Engineer: Which surface does this nanobody cover on its target, an EthD domain-containing protein from Actinomycetes? Here are the sequences.

Target: MSYKIVAFLAKREGLSMEDFVDYYENRHVPLVLGLPETPNSYVRNYIEPSGDDIEFDVISELRFDDEGAYKRWIAAMFAPNSGIPEDEDQFLDRRRTRSHVVRECPISSVQ

Starting nanobody: DVQLQASGGGSVQAGGSLRLSCVASQNINRFKVMGWYRQVPGSQRERVALINKYYTFYAGSVEGRFTISRDNAKNSIYLQMNNLKPEDSAVYYCRAVSDKAYWGQGTQVTVSS

Structure prediction before any mutation:
């Protein structure tokens, strides 16, 4: 059974959406994937314009083998000299960024 | 499938230099990131350096002494290791990440005092 995180990210004020996507995909994601522990799945869902007020710009889904893998990944993300918090400051508004552990309920319960 | 062949390890006295090479079986532009990691027995692998088209990253312990580089024509990355110290002794591994992570075989670096 996989362990799933859903993160809601807001772009830093002053960035265009194009520059935000470029930074996230080409700089931040590679840095995260360079950590010793990696997710099994890492999907970024960029929100299409809809006319509604939107609190965040991308919903990112991450999957791990289990909670232990997730905890090791979190420890690596926030370890001293990981580079991740400093890189997040370049493109995210961390005040408006949220993440949650979720329980996924698909139509089929058979895996 | 992707294969990575690491080479260039060896023995050297402290203060010396070595250059590691990693050749990929496919075009390296397809990877989001490539890099070098090292491991001593009984420890987890440690990130040493990362590279892609846009940036490089170095562990603090090697910054200023090691240089990572790419040669797209040879599908290779390199690690130039200068001013080597005994604590740099480890098995060094090349890694490439796209949809999943691919590891090369290790190459031993031994630095004697």
């Amino acid at each position: 059974m996989s362990y799933k995180i859903v993160a809601f990210l807001a772009k830093r004020e002053g960035l265009s959406m194009e520059d935000f996507v470029d930074y996230y995909e080409n700089r931040h994601v590679p840095l995260v994937l360079g950590l010793p522990e990696t997710p099994n799945s890492y999907v970024r869902n960029y929100i299409e314009p809809s006319g509604d007020d939107i609190e965040f710009d991308v919903i990112s889904e991450l999957r791990f083998d289990d909670e232990g893998a997730y905890k090791r990944w979190i420890a690596a993300m926030f370890a001293p000299n990981s580079g991740i918090p400093e890189d997040e400051d370049q493109f995210l508004d961390r005040r408006r960024t949220r993440s949650h552990v979720v329980r996924e309920c698909p139509i089929s319960s058979v895996q | 499938d992707v294969q990575l062949q690491a080479s260039g390890g060896g023995s050297v006295q402290a203060g010396g230099s070595l250059r590691l090479s990693c050749v990929a079986s496919q075009n390296i532009n397809r990877f989001k990131v490539m890099g070098w990691y090292r491991q001593v027995p009984g420890s987890q692998r440690e990130r040493v350096a990362l590279i892609n088209k846009y940036y490089t990253f170095y562990a603090g312990s090697v910054e200023g002494r090691f240089t990572i580089s790419r040669d797209n024509a040879k599908n290779s990355i390199y690690l130039q290791m200068n001013n080597l110290k005994p604590e740099d002794s480890a098995v060094y591994y090349c890694r490439a990440v796209s949809d999943k992570a691919y590891w090369g075989q290790g190459t031993q670096v031994t630095v004697s005092s």

Analyst: It covers a helical stretch from target N26 to G34, the following loop, and another loop around S82. Numbering is sequential along each chain, with no antibody scheme. All structures and binding outcomes here are computed predictions, not assay results. Each mutant is compared with the parent sequence, the best design so far.

Engineer: What does L50V+Y54A do in CDR2?

Analyst: The mutant is predicted to bind more weakly. In the parent, L50 rests against target L31 and G34, and Y54 against N26. Both replacements are smaller and may leave gaps, but there is no reliable pose to check.

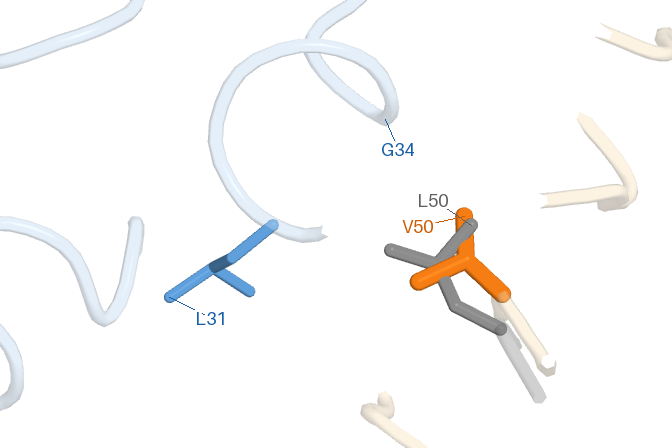
L50V beside target L31 and G34, with the old side chain gray, the new one orange and target residues blue. Dashes in these pictures mark polar contacts in a single prediction; some don't hold up in repeat predictions, and the text doesn't count them.

Engineer: And K32E, in CDR1?

Analyst: Predicted affinity decreases sharply. The binder's K32 lies near target R44, another positive charge, so glutamate might seem a natural fit. Yet the mutant has no dependable pose, and that charge pairing doesn't explain the result.

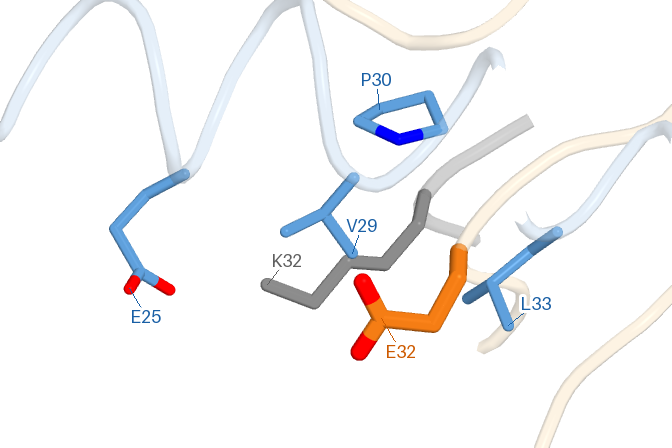
K32E with target E25, V29, P30 and L33.

Engineer: How about V33F+Y54F, spanning both loops?

Analyst: It is predicted to bind worse. V33 contacts target P30, and F33 also reaches L33 and G34, while F54 stays on N26. The binder's framework R47 gains contact with G34, but L50 loses it, and R95 in CDR3 loses its hydrogen bond to the target L35 backbone. The larger ring at 33 may displace its neighbours.

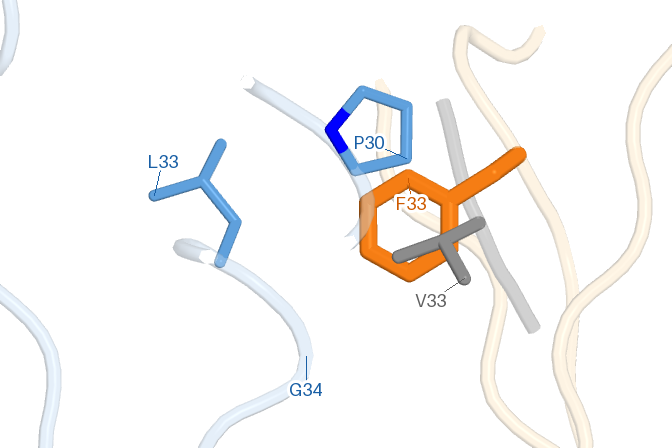
V33F against target P30, L33 and G34.

Engineer: What happens with F57R, in CDR2?

Analyst: Predicted affinity is essentially unchanged. Arginine keeps phenylalanine's contact with target L31 and adds a hydrogen bond to the S82 backbone. The binder's R47 also bonds to the target N81 backbone, and Y54 gains packing and a backbone hydrogen bond with R27. These additions bring no net benefit, so the parent stays.

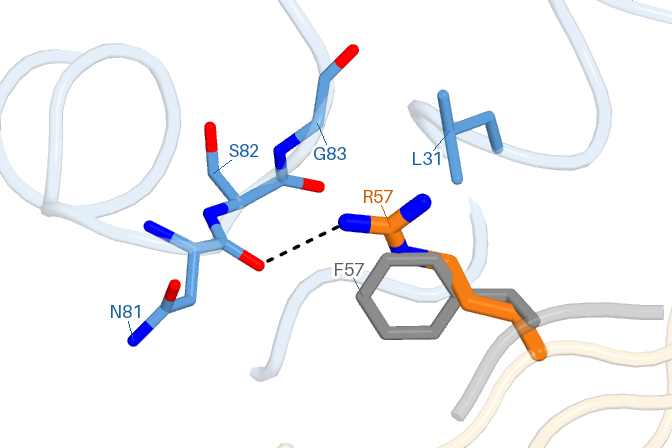
F57R among target L31, N81, S82 and G83.

Engineer: And V33D?

Analyst: The modelled interaction gets much weaker, with no trustworthy pose. Valine sits on the nonpolar ring of target P30, where burying a carboxylate would probably be costly.

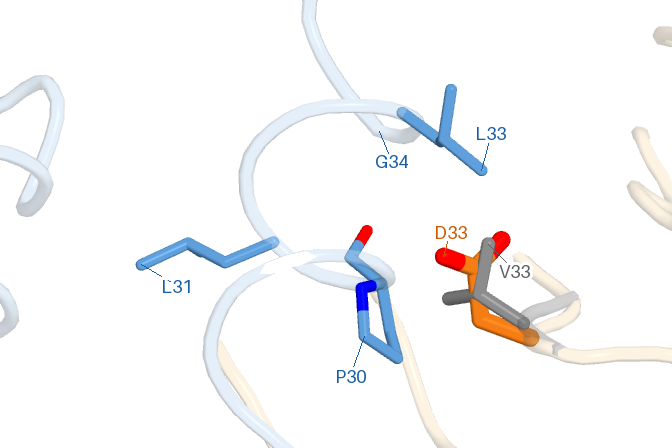
V33D laid onto the parent's pose, near target P30, L31, L33 and G34.

Engineer: What about L50Y+Y54L?

Analyst: Predicted affinity falls steeply. Tyrosine may crowd leucine's place by target L31 and G34, while leucine at 54 removes the ring lying on N26. Without a settled pose, either could be responsible.

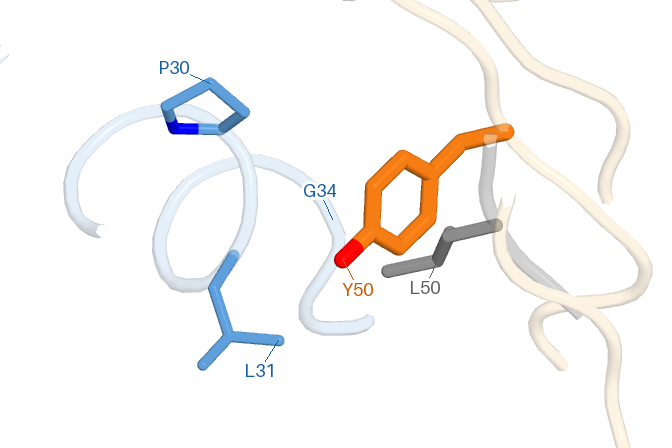
L50Y near target P30, L31 and G34.

Engineer: How does V33A+F57V fare?

Analyst: It is predicted to bind far more weakly, and its placement is uncertain. The edits shrink the side chains covering target P30 and L31, which plausibly leaves that nonpolar patch underfilled.

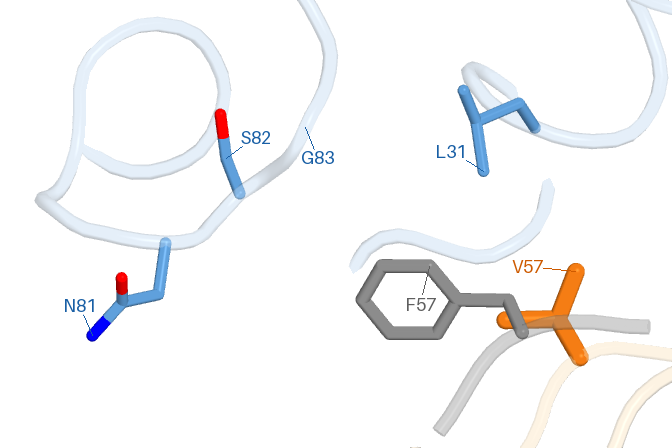
F57V with target L31, N81, S82 and G83.

Engineer: And L50Q+F57L?

Analyst: This mutant is predicted to bind much worse, again without a clear pose. Both original residues touch target L31. Making one polar and the other smaller could erode the hydrophobic cover over that leucine.

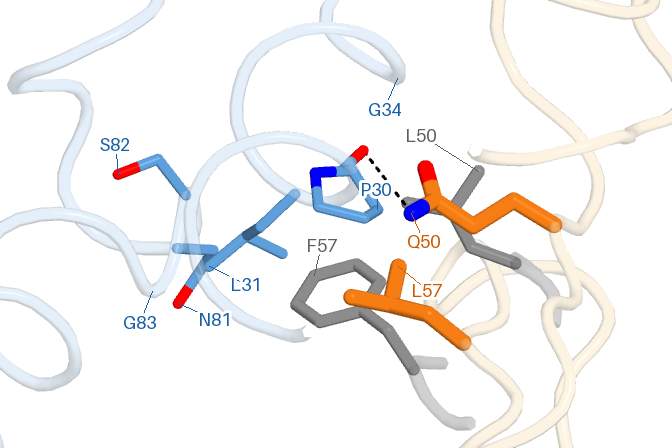
L50Q+F57L around target P30, L31, G34 and the N81 to G83 loop.

Engineer: What does Y55H do in CDR2?

Analyst: The modelled interaction gets weaker. Y55 lies across target R27 and P30 and hydrogen-bonds to the L31 backbone. Histidine's smaller, more polar ring may cover this surface poorly, though no firm pose confirms that.

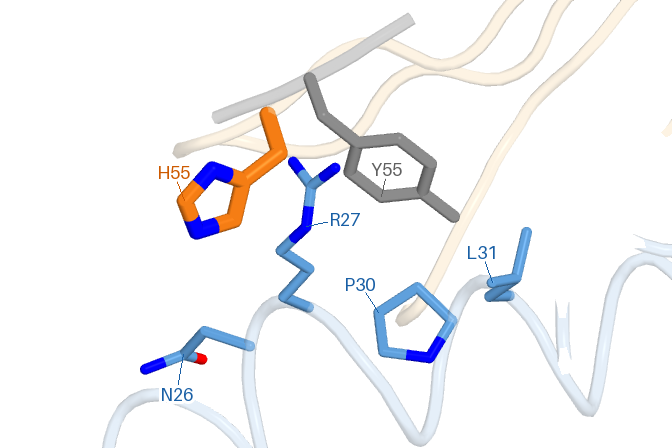
Y55H beside target N26, R27, P30 and L31.

Engineer: How about K32E+F57W?

Analyst: Predicted affinity decreases, though less than with K32E alone. The charge near target R44 is reversed and the ring on L31 enlarged. Tryptophan may offset some of the loss, but the pose is too uncertain to show how.

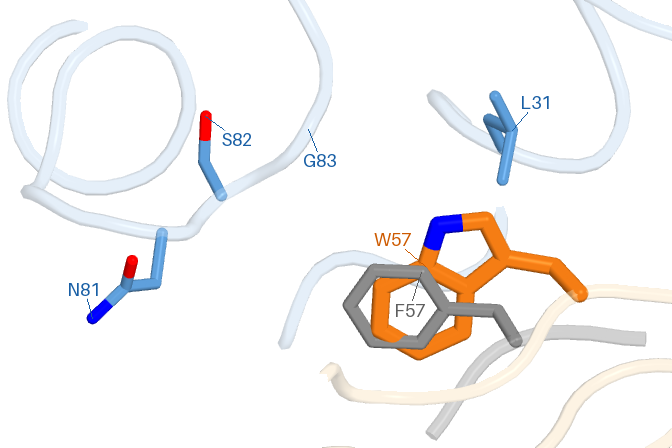
F57W near target L31, N81, S82 and G83.

Engineer: And V33T?

Analyst: It is predicted to bind far worse, and no pose stands out. Threonine has nearly valine's shape but swaps a methyl for a hydroxyl, which suggests that polarity is unwelcome against target P30.

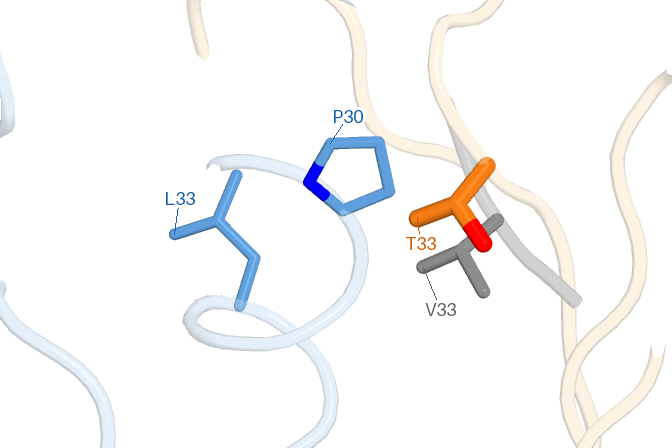
V33T next to target P30 and L33.

Engineer: What comes of V33L+Y54H?

Analyst: Predicted affinity drops heavily. Leucine keeps position 33 nonpolar but changes its shape against target P30, while histidine shrinks the ring on N26. No reliable pose emerges, and the two effects can't be separated.

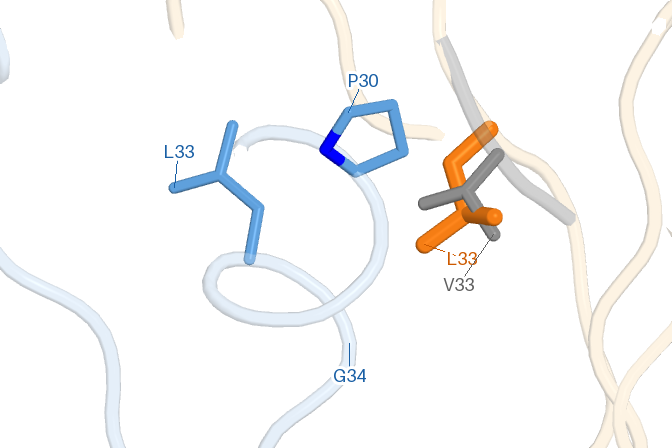
V33L with target P30, L33 and G34.

Engineer: What about Y55W?

Analyst: The mutant is predicted to bind more tightly. Tryptophan keeps tyrosine's contacts with target R27 and P30, trades the hydrogen bond to the L31 backbone for one to the N26 backbone, and packs against L31. A broader nonpolar face seems to suit this part of the helix. Y55W joins the parent sequence.

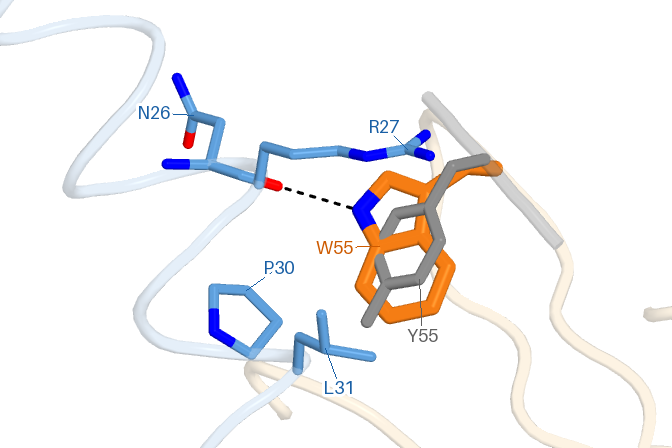
Y55W against target N26, R27, P30 and L31.

Engineer: On that parent, what does Y54V+V97L do?

Analyst: The modelled interaction becomes much weaker, leaving no credible pose. The ring on target N26 is gone, and the CDR3 side chain touching target L33 grows. Lost contact, crowding or both could account for it.

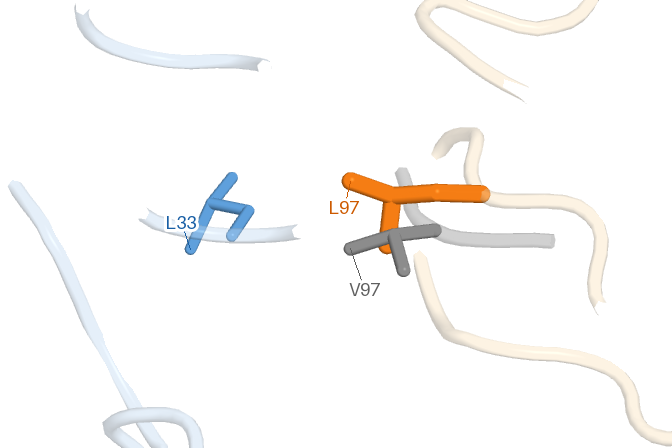
V97L beside target L33.

Engineer: And L50F?

Analyst: Predicted affinity decreases greatly. In this parent, L50 sits against target G34, where the lack of a side chain lets the binder approach the helix closely. A rigid ring may not fit there, although the mutant's pose is unresolved.

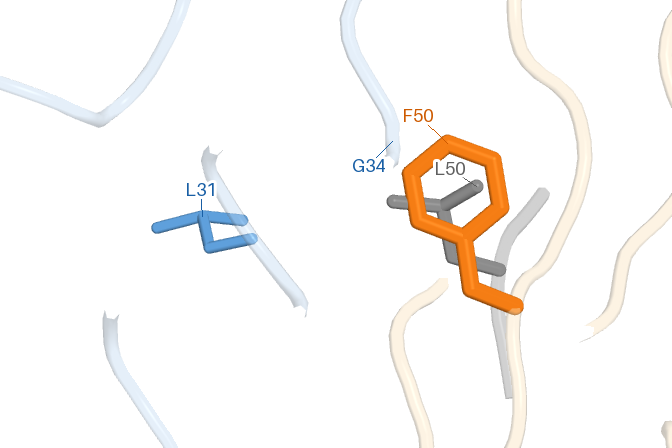
L50F near target L31 and G34.

Engineer: How does F57R+V97T fare?

Analyst: It is predicted to bind better. Position 57 only grazes target L31 and the S82 loop, before and after, and T97 keeps valine's contact with L33. The binder's R95 gains hydrogen bonds to the target G34 and P36 backbones, and R47 packs against S82, while W55 loses its bond to N26. The binder may settle better against the helix end. F57R was neutral on the earlier parent, but V97T has no mutant of its own, so the credit is uncertain. Both edits carry forward.

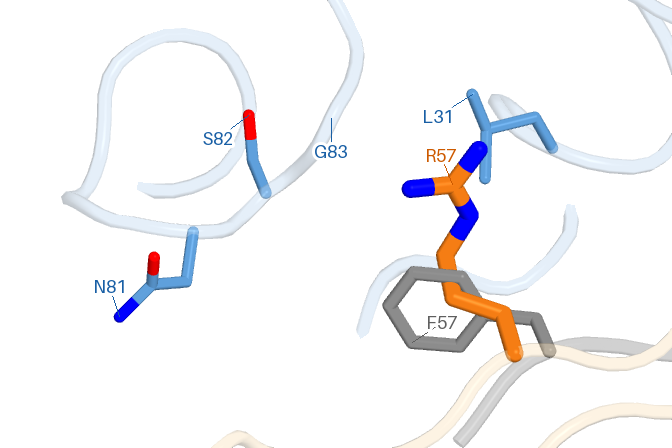
F57R with target L31, N81, S82 and G83.

Engineer: What about Y54D+S98G?

Analyst: Predicted affinity stays about the same. Y54 packs against target N26 and R27, with a backbone hydrogen bond to R27, whereas aspartate just brushes N26. In CDR3, serine and glycine both make only slight contact with target L33. The contacts don't explain why losing the ring costs so little. The parent is kept.

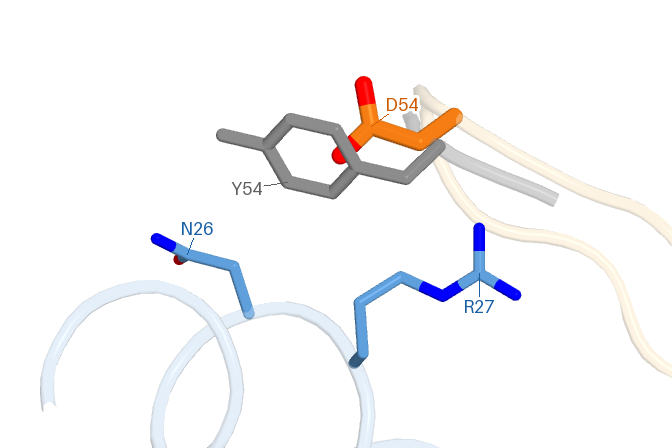
Y54D beside target N26 and R27.

Engineer: And K53P+W55F, both in CDR2?

Analyst: Predicted affinity increases. Neither lysine nor proline at 53 has a steady target contact. F55 keeps tryptophan's packing on target R27, P30 and L31, without its hydrogen bond to the R27 backbone in this parent. The binder's K32 gains a salt bridge and a hydrogen bond with target E25, and N52 bonds to the N26 backbone, while R47 loses its packing on S82. Proline may stiffen the loop, or the smaller ring may seat better. Both edits are kept.

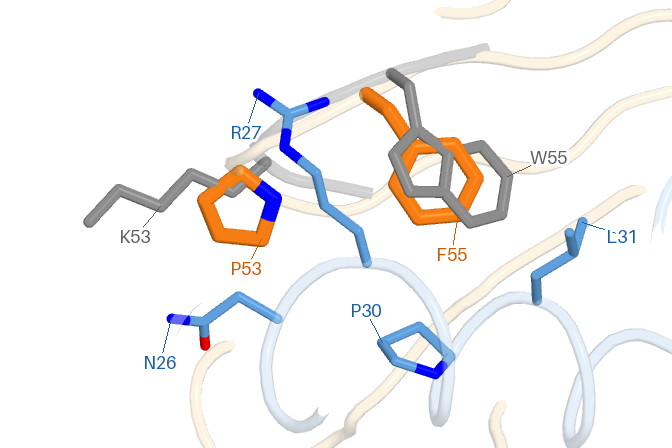
K53P+W55F with target N26, R27, P30 and L31.

Engineer: Which design is best overall?

Analyst: That last mutant, which is K53P+Y55F+F57R+V97T relative to the start. It is predicted to bind much more tightly than the starting nanobody, with a confidently modelled interface.

Final nanobody: DVQLQASGGGSVQAGGSLRLSCVASQNINRFKVMGWYRQVPGSQRERVALINPYFTRYAGSVEGRFTISRDNAKNSIYLQMNNLKPEDSAVYYCRATSDKAYWGQGTQVTVSS

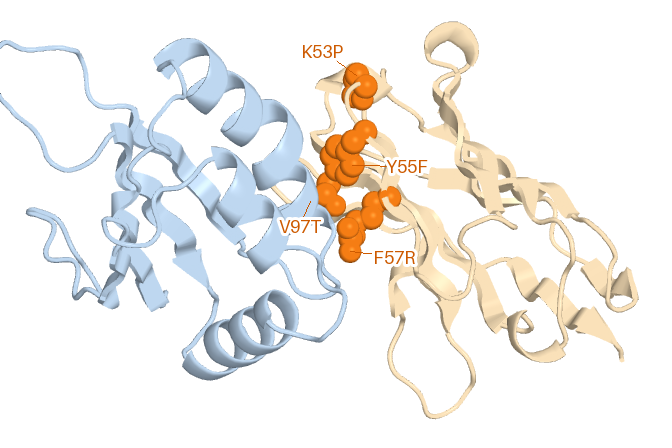
The final complex, with the target pale blue, the binder pale orange and side chains that differ from the start as orange spheres.

Engineer: So what does this target want from a binder?

Analyst: The predictions favor closely fitted nonpolar side chains over target P30, L31, L33 and G34. That means valine at binder position 33, leucine at 50, and phenylalanine or tryptophan at 55. Around them, the binder's Y37, R47, N52, R57 and R95 hydrogen-bond to the target backbone, T97 rests on L33, and K32 pairs with E25, which may be why reversing its charge fares badly. Y54 covers target N26 and R27, though aspartate is tolerated alongside S98G, and proline at 53 is favored together with F55. The predictions argue against glutamate at 32, polar residues at 33, aromatic rings at 50 and histidine at 55. Resizing position 33 also looks risky, though that evidence comes only from paired edits.